Substitutions in an antibody Fv against a CooT family nickel-binding protein

The target was a CooT family nickel-binding protein from a Pseudomonadota bacterium.

Target sequence: MCQMSVVVEDEGVETMIMENVTHLQVSGTTIEVSAFFEDPRAVEGVFIQAIDFLGGKVILKKVRADSEILP

Starting Fv, numbered sequentially along each chain: VH: QVQLVQSGAEVKKPGASVKVSCKASGYTFTKHLMHWVRQAPGQGLEWMGYIYTYNGITEYNQKFKDRVTMTRDTSTSTVYMELSSLRSEDTAVYYCARGGDDSRALAYWGQGTLVTVSS VL: DVVMTQSPLSLPVTLGQPASISCRSSQSVVDSNGDTNFHWFQQRPGQSPRRLIYKVSNRSSGVPDRFSGSGSGTDFTLKISRVEAEDVGVYYCSQISERSMTFGGGTKVEIK

Structure prediction before any mutation:
């Protein structure tokens, strides 16, 4: 419960970025995550899609190019 | 080539403070934690804490929590460890150390800084 | 805190003979991912510590293959298959838990 995982979801597939995350920092479209005794990792071109507090998961999703999402 | 170069030996009186520096080179400074470990003469190794160099967040061993402060300067790739209210039992060699790319285990060590606390 | 107990404290050895160092942790050092955060360090006289073995059995770059690590759960062993003069020093086991890093008390290896 007190341990959070961070994943990137792309077309229904989740890729694990880090387990036991203690810090998550948002800087524009870059998200940096860290855990006790672990070096931080930076994930570029993403945003937070969802946080599942009971499941202990932060779901990141890639930022799409505007040309792919025209009305 | 990863290198950790520490400041020189210090002699202090009880009650004073000491600030030891550790200059890193050969890697991206902000991508790795920096640890401090000390060793009293003839004694074993004792972990003091670490600092996340990218944002300055620290984790201290409970034993030192009230007396230790770790900071960093990203413009000079330097980490600092300050220990206050010095006692004779704080006489030790102080090491900065970095984990490996392969594990949390401390793969790279500074040359050590002898701090002597004497009346 | 996780206590690391090494034995022996002093280990006189004959050149060319094997040596073995034991380390016991007060609790499991296996994390939720199945990784065993247990490591060995060597400190030669007058030098900084050097990482020998990480995650139980992986030799660090530049460590001779006469050094090997093994163990599981709470019991771990460092072996030197044929001791050389440069192996003199103090050996430390280490664990990394979620909130702390602790070291064993050390084993002093000497040539007799």
């Amino acid at each position: 419960m007190c341990q959070m995982s961070v994943v990137v979801e792309d077309e229904g597939v989740e890729t694990m970025i880090m387990e036991n995350v203690t810090h998550l920092q948002v800087s524009g479209t870059t998200i940096e995550v860290s855990a006790f005794f672990e070096d931080p990792r930076a994930v570029e071109g993403v945003f937070i899609q969802a946080i599942d507090f009971l499941g202990g998961k932060v779901i990141l999703k890639k930022v799409r190019a505007d040309s792919e999402i025209l009305p | 080539q990863v290198q950790l170069v520490q400041s020189g030996a210090e002699v202090k009186k009880p009650g004073a403070s000491v600030k030891v520096s550790c200059k890193a080179s050969g890697y991206t400074f902000t991508k790795h934690l920096m640890h401090w470990v000390r060793q009293a003469p003839g004694q074993g190794l004792e972990w003091m804490g670490y600092i996340y160099t990218y944002n300055g967040i620290t984790e201290y061993n409970q034993k030192f929590k009230d007396r230790v402060t770790m900071t960093r300067d990203t413009s000079t790739s330097t980490v600092y460890m300050e220990l206050s209210s010095l006692r004779s039992e704080d006489t030790a060699v102080y090491y900065c150390a970095r984990g490996g790319d392969d594990s949390r285990a401390l793969a790279y060590w500074g040359q050590g800084t002898l701090v002597t606390v004497s009346s | 805190d996780v206590v690391m107990t090494q034995s022996p404290l002093s280990l006189p050895v004959t050149l060319g003979q094997p040596a073995s160092i034991s380390c016991r942790s007060s609790q499991s050092v296996v994390d939720s991912n199945g990784d065993t955060n247990f490591h060995w360090f060597q400190q030669r006289p007058g030098q900084s510590p050097r990482r020998l073995i990480y995650k139980v059995s992986n030799r660090s770059s530049g460590v001779p293959d006469r050094f090997s690590g093994s163990g599981s759960g709470t019991d771990f062993t460092l072996k030197i298959s044929r001791v050389e003069a440069e192996d003199v020093g103090v050996y430390y086991c280490s664990q990394i838990s979620e909130r702390s890093m602790t070291f064993g008390g050390g084993t002093k290896v000497e040539i007799k």

All structures and outcomes here are predictions from a structural model, plausible but not checked by experiment.

The first step put arginine in place of heavy Tyr52, in CDR-H2, and the variant underperformed the starting design in silico. The tyrosine had rested against target Ser34 and Pro40 and hydrogen-bonded to the backbone of target Ala35. Arginine kept the Ser34 and Ala35 contacts and added a hydrogen bond to the backbone of target Glu38, but it lost Pro40. The new bond may have been too little to make up for losing the proline ring. The starting sequence remained the working design.

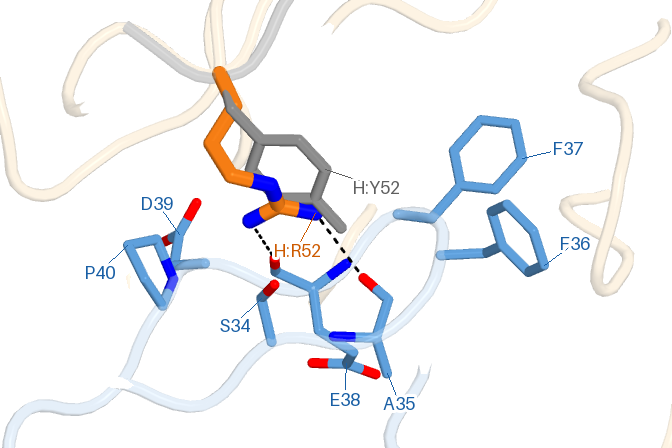
Arginine (orange) in place of heavy Tyr52 (gray), with target residues Ser34 through Pro40 in blue. Dashes in these pictures mark polar contacts in a single prediction; some don't hold up in repeat predictions, and the text doesn't count them.

With arginine in place of heavy Tyr54, also in CDR-H2, the variant performed about as well as the working design. Tyrosine had lain against target Glu32 and Pro40. Arginine stayed against Glu32 and formed a salt bridge with it while giving up Pro40, and elsewhere light Glu98 gained a hydrogen bond to target Asn20. The polar gains and the lost packing apparently balanced out, and the tyrosine was kept.

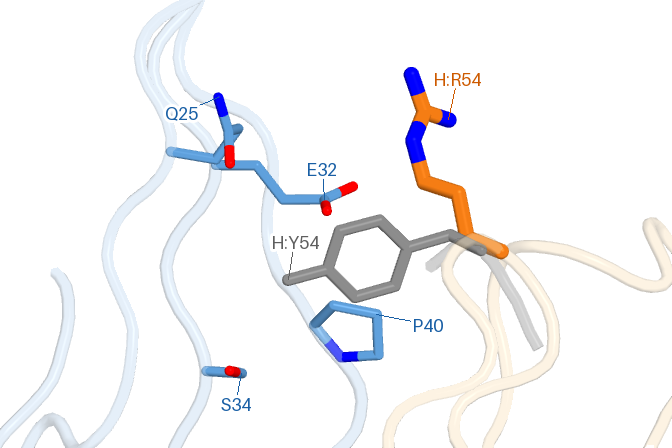
Arginine in place of heavy Tyr54, with target Gln25, Glu32, Ser34 and Pro40.

Tryptophan in place of light Ile96, in CDR-L3, underperformed by a wide margin. The isoleucine had been one of several side chains gathered around target Phe37, along with heavy Leu33, His35, Trp47 and Tyr50. The variant could not be placed reliably on the target, so its contacts were unknown. One plausible reading was that the bulky indole did not fit into the crowded space around the phenylalanine. The substitution was dropped.

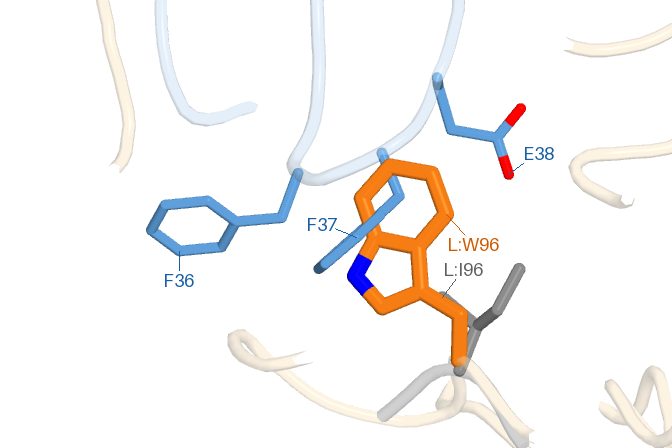
Tryptophan in place of light Ile96, laid onto the earlier design's pose, with target Phe36, Phe37 and Glu38.

The next step, lysine in place of heavy Arg104 in CDR-H3, outperformed the working design in silico. Both side chains touched target Phe37 and Glu38, and both formed a salt bridge with Glu38, so the contacts did not explain the gain. Lysine carries its positive charge on a compact amine, which may have suited the space better than arginine's broad, flat guanidinium group. Heavy Lys104 was carried forward.

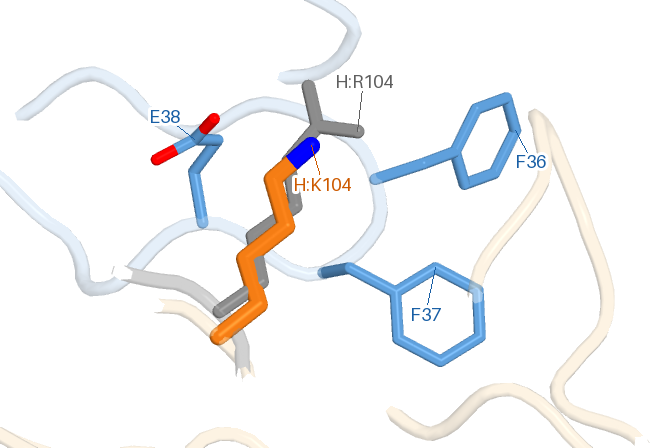
Lysine in place of heavy Arg104, with target Phe36, Phe37 and Glu38.

Tyrosine in place of heavy Gly99, in the same loop, gave a variant that outperformed the working design. Glycine, which has no side chain, had made no lasting contact with the target. The tyrosine settled against target Phe37 and hydrogen-bonded to its backbone. It appeared to use vacant space beside the phenylalanine, offering a ring to the nonpolar side chain and a polar partner to the main chain. Heavy Tyr99 joined Lys104 in the working design.

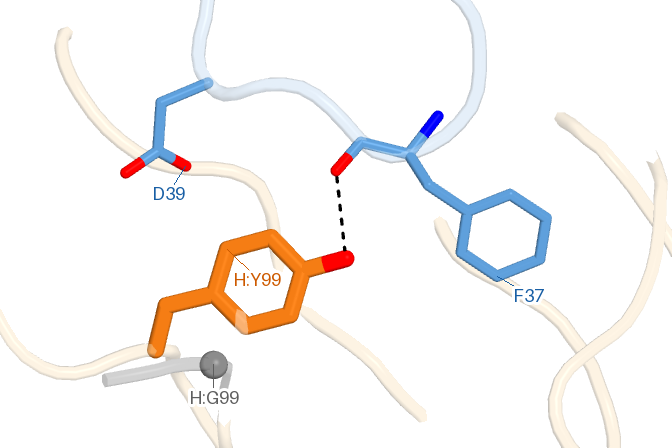
Tyrosine in place of heavy Gly99, with target Phe37 and Asp39.

Aspartate in place of light Glu98, in CDR-L3, made no appreciable difference in silico. Either acid only grazed target Phe36 and Phe37, so shortening the side chain while keeping its charge probably changed little that mattered. Nearby, light Met101 lost its contact with target Phe37 at no evident cost. The glutamate stayed.

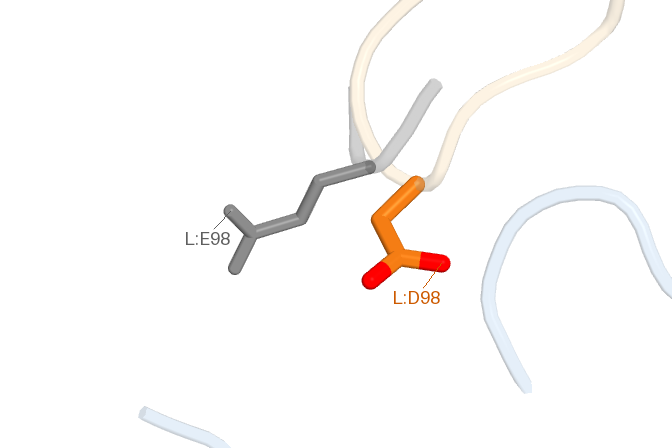
Aspartate in place of light Glu98, with no target residue near enough to be drawn.

When arginine was put in place of light Ser100, also in CDR-L3, the variant underperformed severely. Serine and arginine alike made only glancing contact with target Phe37, which left the size of the loss unexplained. A long, charged side chain might have disturbed the loop or its fit against the heavy chain, but that was conjecture. The working design kept its serine.

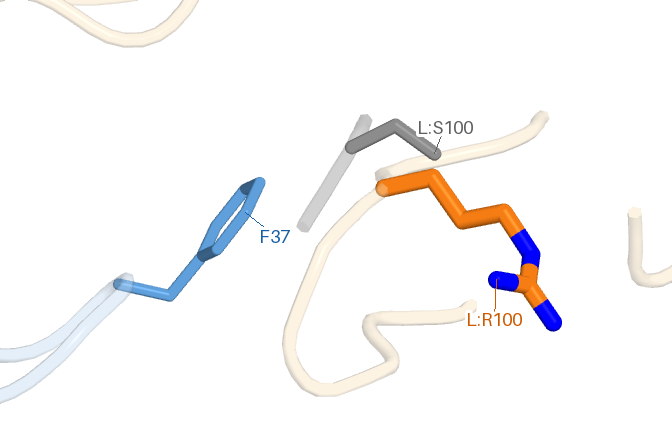
Arginine in place of light Ser100, with target Phe37.

Leucine in place of light Ser32, in CDR-L1, came out level with the working design. In that design the serine hydrogen-bonded to target Asn20. Leucine, whose side chain cannot form hydrogen bonds, leaned against the same residue instead. Exchanging a small polar contact for packing seemed to be an even trade, and the substitution was not adopted.

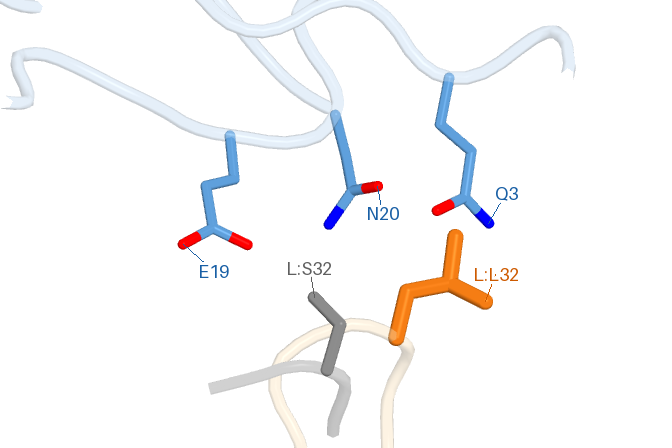
Leucine in place of light Ser32, with target Gln3, Glu19 and Asn20.

Arginine in place of light Ser32 neither outperformed nor underperformed the working design. It preserved the hydrogen bond to target Asn20 and reached far enough to touch target Met1. Since a small polar residue, a hydrophobic one and a long cationic one all fared alike, this position probably contributed little to predicted binding. Serine was again retained.

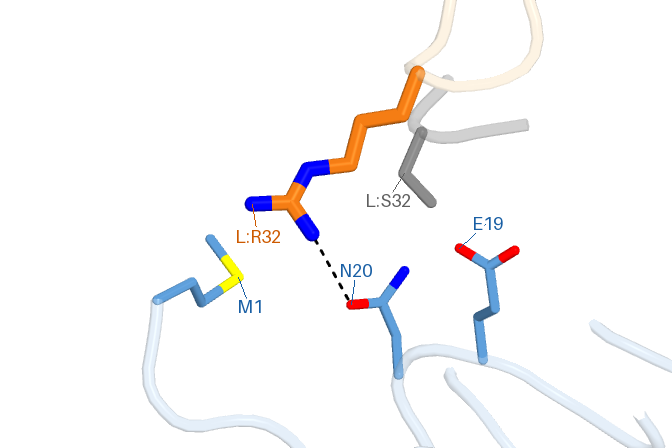
Arginine in place of light Ser32, with target Met1, Glu19 and Asn20.

The following step put glutamine in place of light Ser97, in CDR-L3, and left performance in silico about where it was. The serine had only brushed target Phe37, and the glutamine found no consistent partner on the target. There was apparently little to lose here, and the longer amide added nothing. The working design did not change.

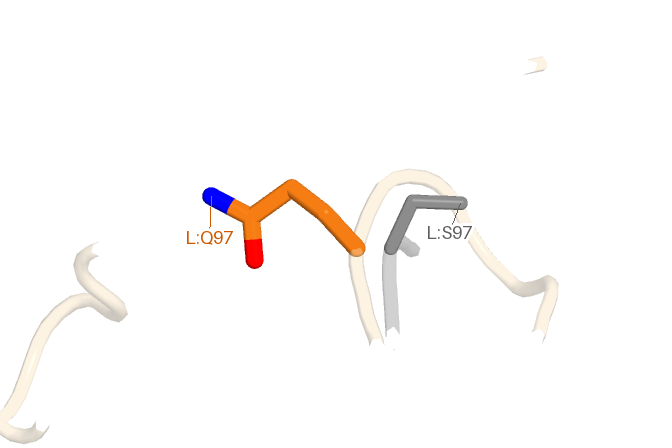
Glutamine in place of light Ser97, with no target residue close enough to show.

Phenylalanine in place of heavy Tyr99, in CDR-H3, underperformed the working design. The ring still sat against target Phe37, but the hydrogen bond to that residue's backbone was gone. Because the two side chains differ only by a hydroxyl, this step isolated that group. It suggested that tyrosine's advantage came at least partly from bonding to the target's main chain, beyond any space its ring filled. Tyrosine remained at this position.

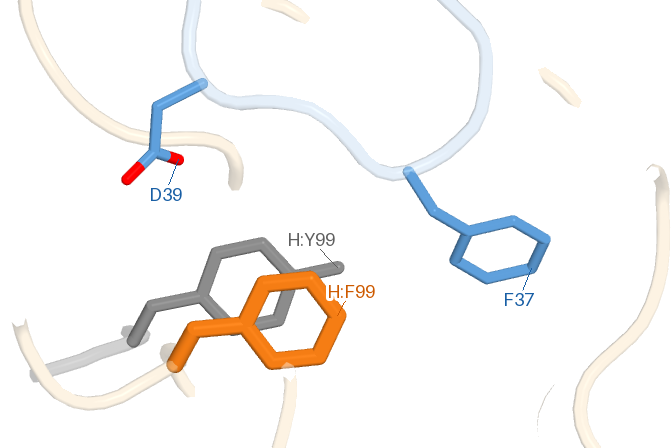
Phenylalanine in place of heavy Tyr99, with target Phe37 and Asp39.

Phenylalanine in place of heavy Tyr54, in CDR-H2, roughly matched the working design in silico. By this stage the tyrosine was hydrogen-bonding to target Ser34 as well as lying against target Glu32 and Pro40. Phenylalanine lost the bond but stayed in contact with Glu32, Ser34 and Pro40. This hydroxyl therefore looked dispensable, unlike that of heavy Tyr99, a reminder that the value of a hydrogen bond depends on its surroundings. The substitution was not carried forward.

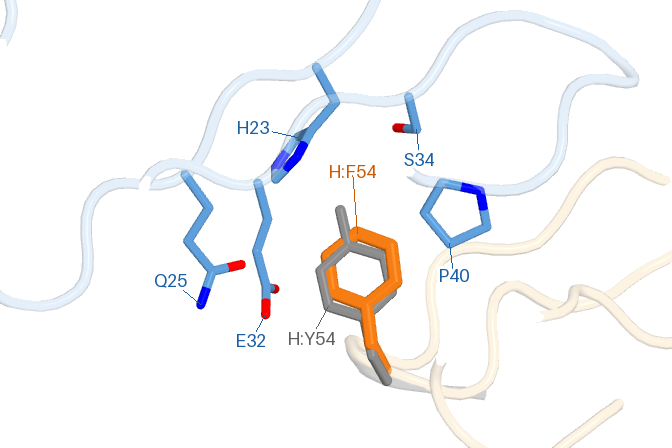
Phenylalanine in place of heavy Tyr54, with target His23, Gln25, Glu32, Ser34 and Pro40.

With aspartate in place of heavy Tyr52, in CDR-H2, the variant outperformed the working design. The tyrosine had been touching target Ser34 and Pro40 and hydrogen-bonding to the backbone of target Ala35 and Glu38. Aspartate gave up those backbone bonds, kept Pro40 and formed a hydrogen bond with Ser34. It also brought a negative charge close to target Glu32, which would ordinarily be unfavorable.

Its neighbors changed their contacts too. Heavy Leu33 now reached target Pro40, heavy Asn55 gained a hydrogen bond to target Glu32, and heavy Tyr54 met target Ala42 while losing its bond to target Ser34. The shorter side chain may have let the surrounding residues settle closer to the target, outweighing the repulsion. That reading also fitted the earlier result with arginine, which was long and lost Pro40. Heavy Asp52 entered the working design.

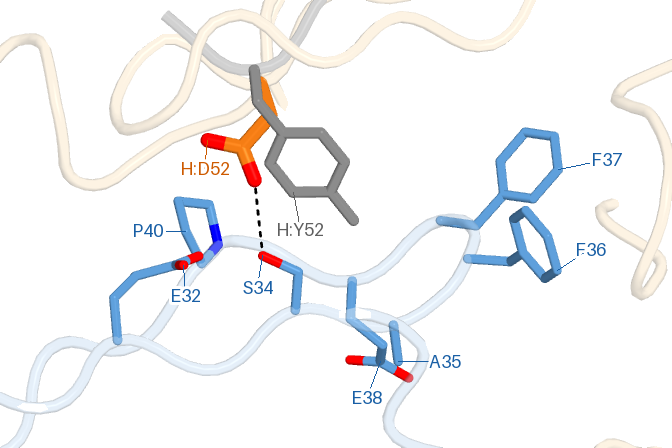
Aspartate in place of heavy Tyr52, with target Glu32, Ser34 through Glu38, and Pro40.

Arginine in place of light Ile96, in CDR-L3, underperformed in silico. Like isoleucine, it lay against target Phe37. Elsewhere, light Ser32 lost its hydrogen bond to target Asn20 and light Asp31 no longer sat near the like charge of target Glu38, which hinted that CDR-L1 had shifted relative to the target. Taken with the tryptophan result, this suggested that the position suited a modest nonpolar side chain better than a larger one, whether aromatic or charged. Isoleucine was kept.

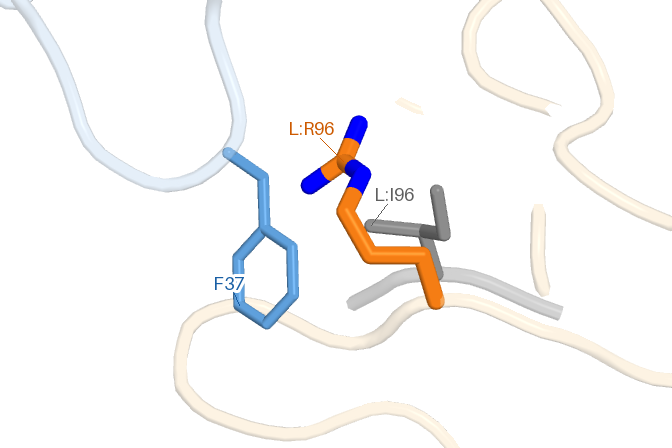
Arginine in place of light Ile96, with target Phe37.

Isoleucine in place of heavy Lys104, in CDR-H3, greatly underperformed the working design. The lysine had rested against target Glu38 and formed a salt bridge with it, whereas the shorter, uncharged isoleucine made no stable contact with the target. Light Ser32 again lost its bond to target Asn20, and light Asp31 was no longer close to target Glu38. Since both arginine and lysine had paired with that glutamate, the missing positive charge was the likeliest cause, though the loss of reach may also have mattered. Lysine stayed.

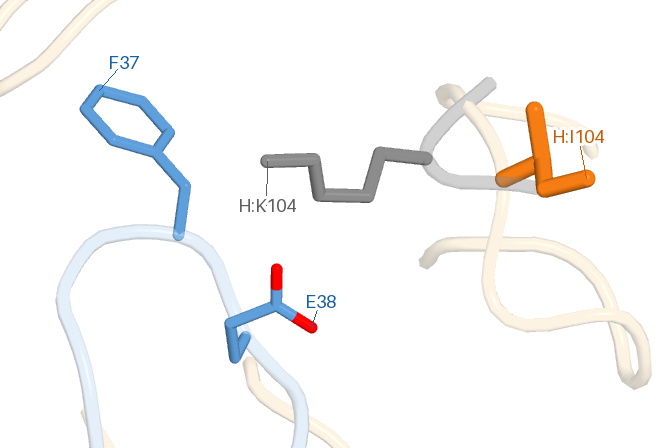
Isoleucine in place of heavy Lys104, with target Phe37 and Glu38.

The best design overall carried aspartate in place of heavy Tyr52, tyrosine in place of heavy Gly99 and lysine in place of heavy Arg104, with the light chain unchanged. It far outperformed the starting design in silico, and its interface was predicted with confidence.

Final design: VH: QVQLVQSGAEVKKPGASVKVSCKASGYTFTKHLMHWVRQAPGQGLEWMGYIDTYNGITEYNQKFKDRVTMTRDTSTSTVYMELSSLRSEDTAVYYCARYGDDSKALAYWGQGTLVTVSS VL: DVVMTQSPLSLPVTLGQPASISCRSSQSVVDSNGDTNFHWFQQRPGQSPRRLIYKVSNRSSGVPDRFSGSGSGTDFTLKISRVEAEDVGVYYCSQISERSMTFGGGTKVEIK

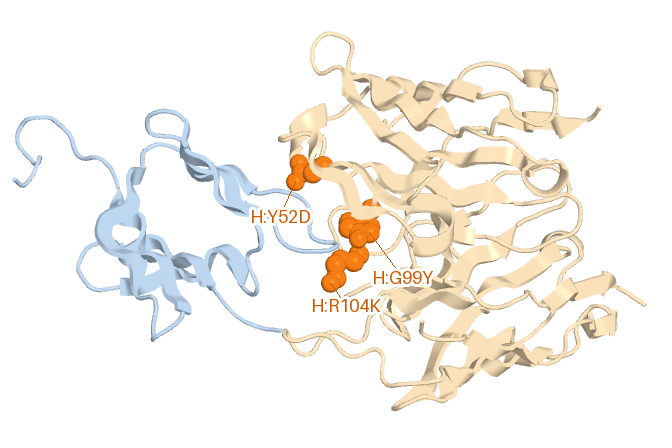
The whole final complex, with the target in pale blue, the binder in pale orange and the substituted side chains of heavy Asp52, Tyr99 and Lys104 as orange spheres.

The predictions favored a binder that gripped the target loop from Phe36 to Pro40, mainly through the heavy chain. Target Phe37 was the center of the site, enclosed by heavy Leu33, His35, Trp47, Tyr50 and Tyr99 and light Ile96, with the tyrosines also hydrogen-bonding to its backbone. Around it, heavy Glu59 touched target Phe36, heavy Lys104 paired with target Glu38, and heavy His32 and the backbone of heavy Leu33 bonded to target Asp39. CDR-H2 extended the interface onto the target's strands, where heavy Asn55 hydrogen-bonded to target His23, Glu32 and Ser34.

Among the positions varied, the predictions favored a ring with a hydroxyl at heavy 99, a positive charge at heavy 104 (lysine over arginine), a short polar side chain at heavy 52 that bonded to target Ser34 while keeping target Pro40, and a compact hydrophobic residue at light 96. Heavy 54 and light 32, 97 and 98 tolerated the substitutions tried but gained nothing from them. For predicted binding, the changes to avoid were larger side chains at light 96, arginine at heavy 52 or light 100, removal of the hydroxyl from heavy Tyr99, and loss of the salt bridge to target Glu38.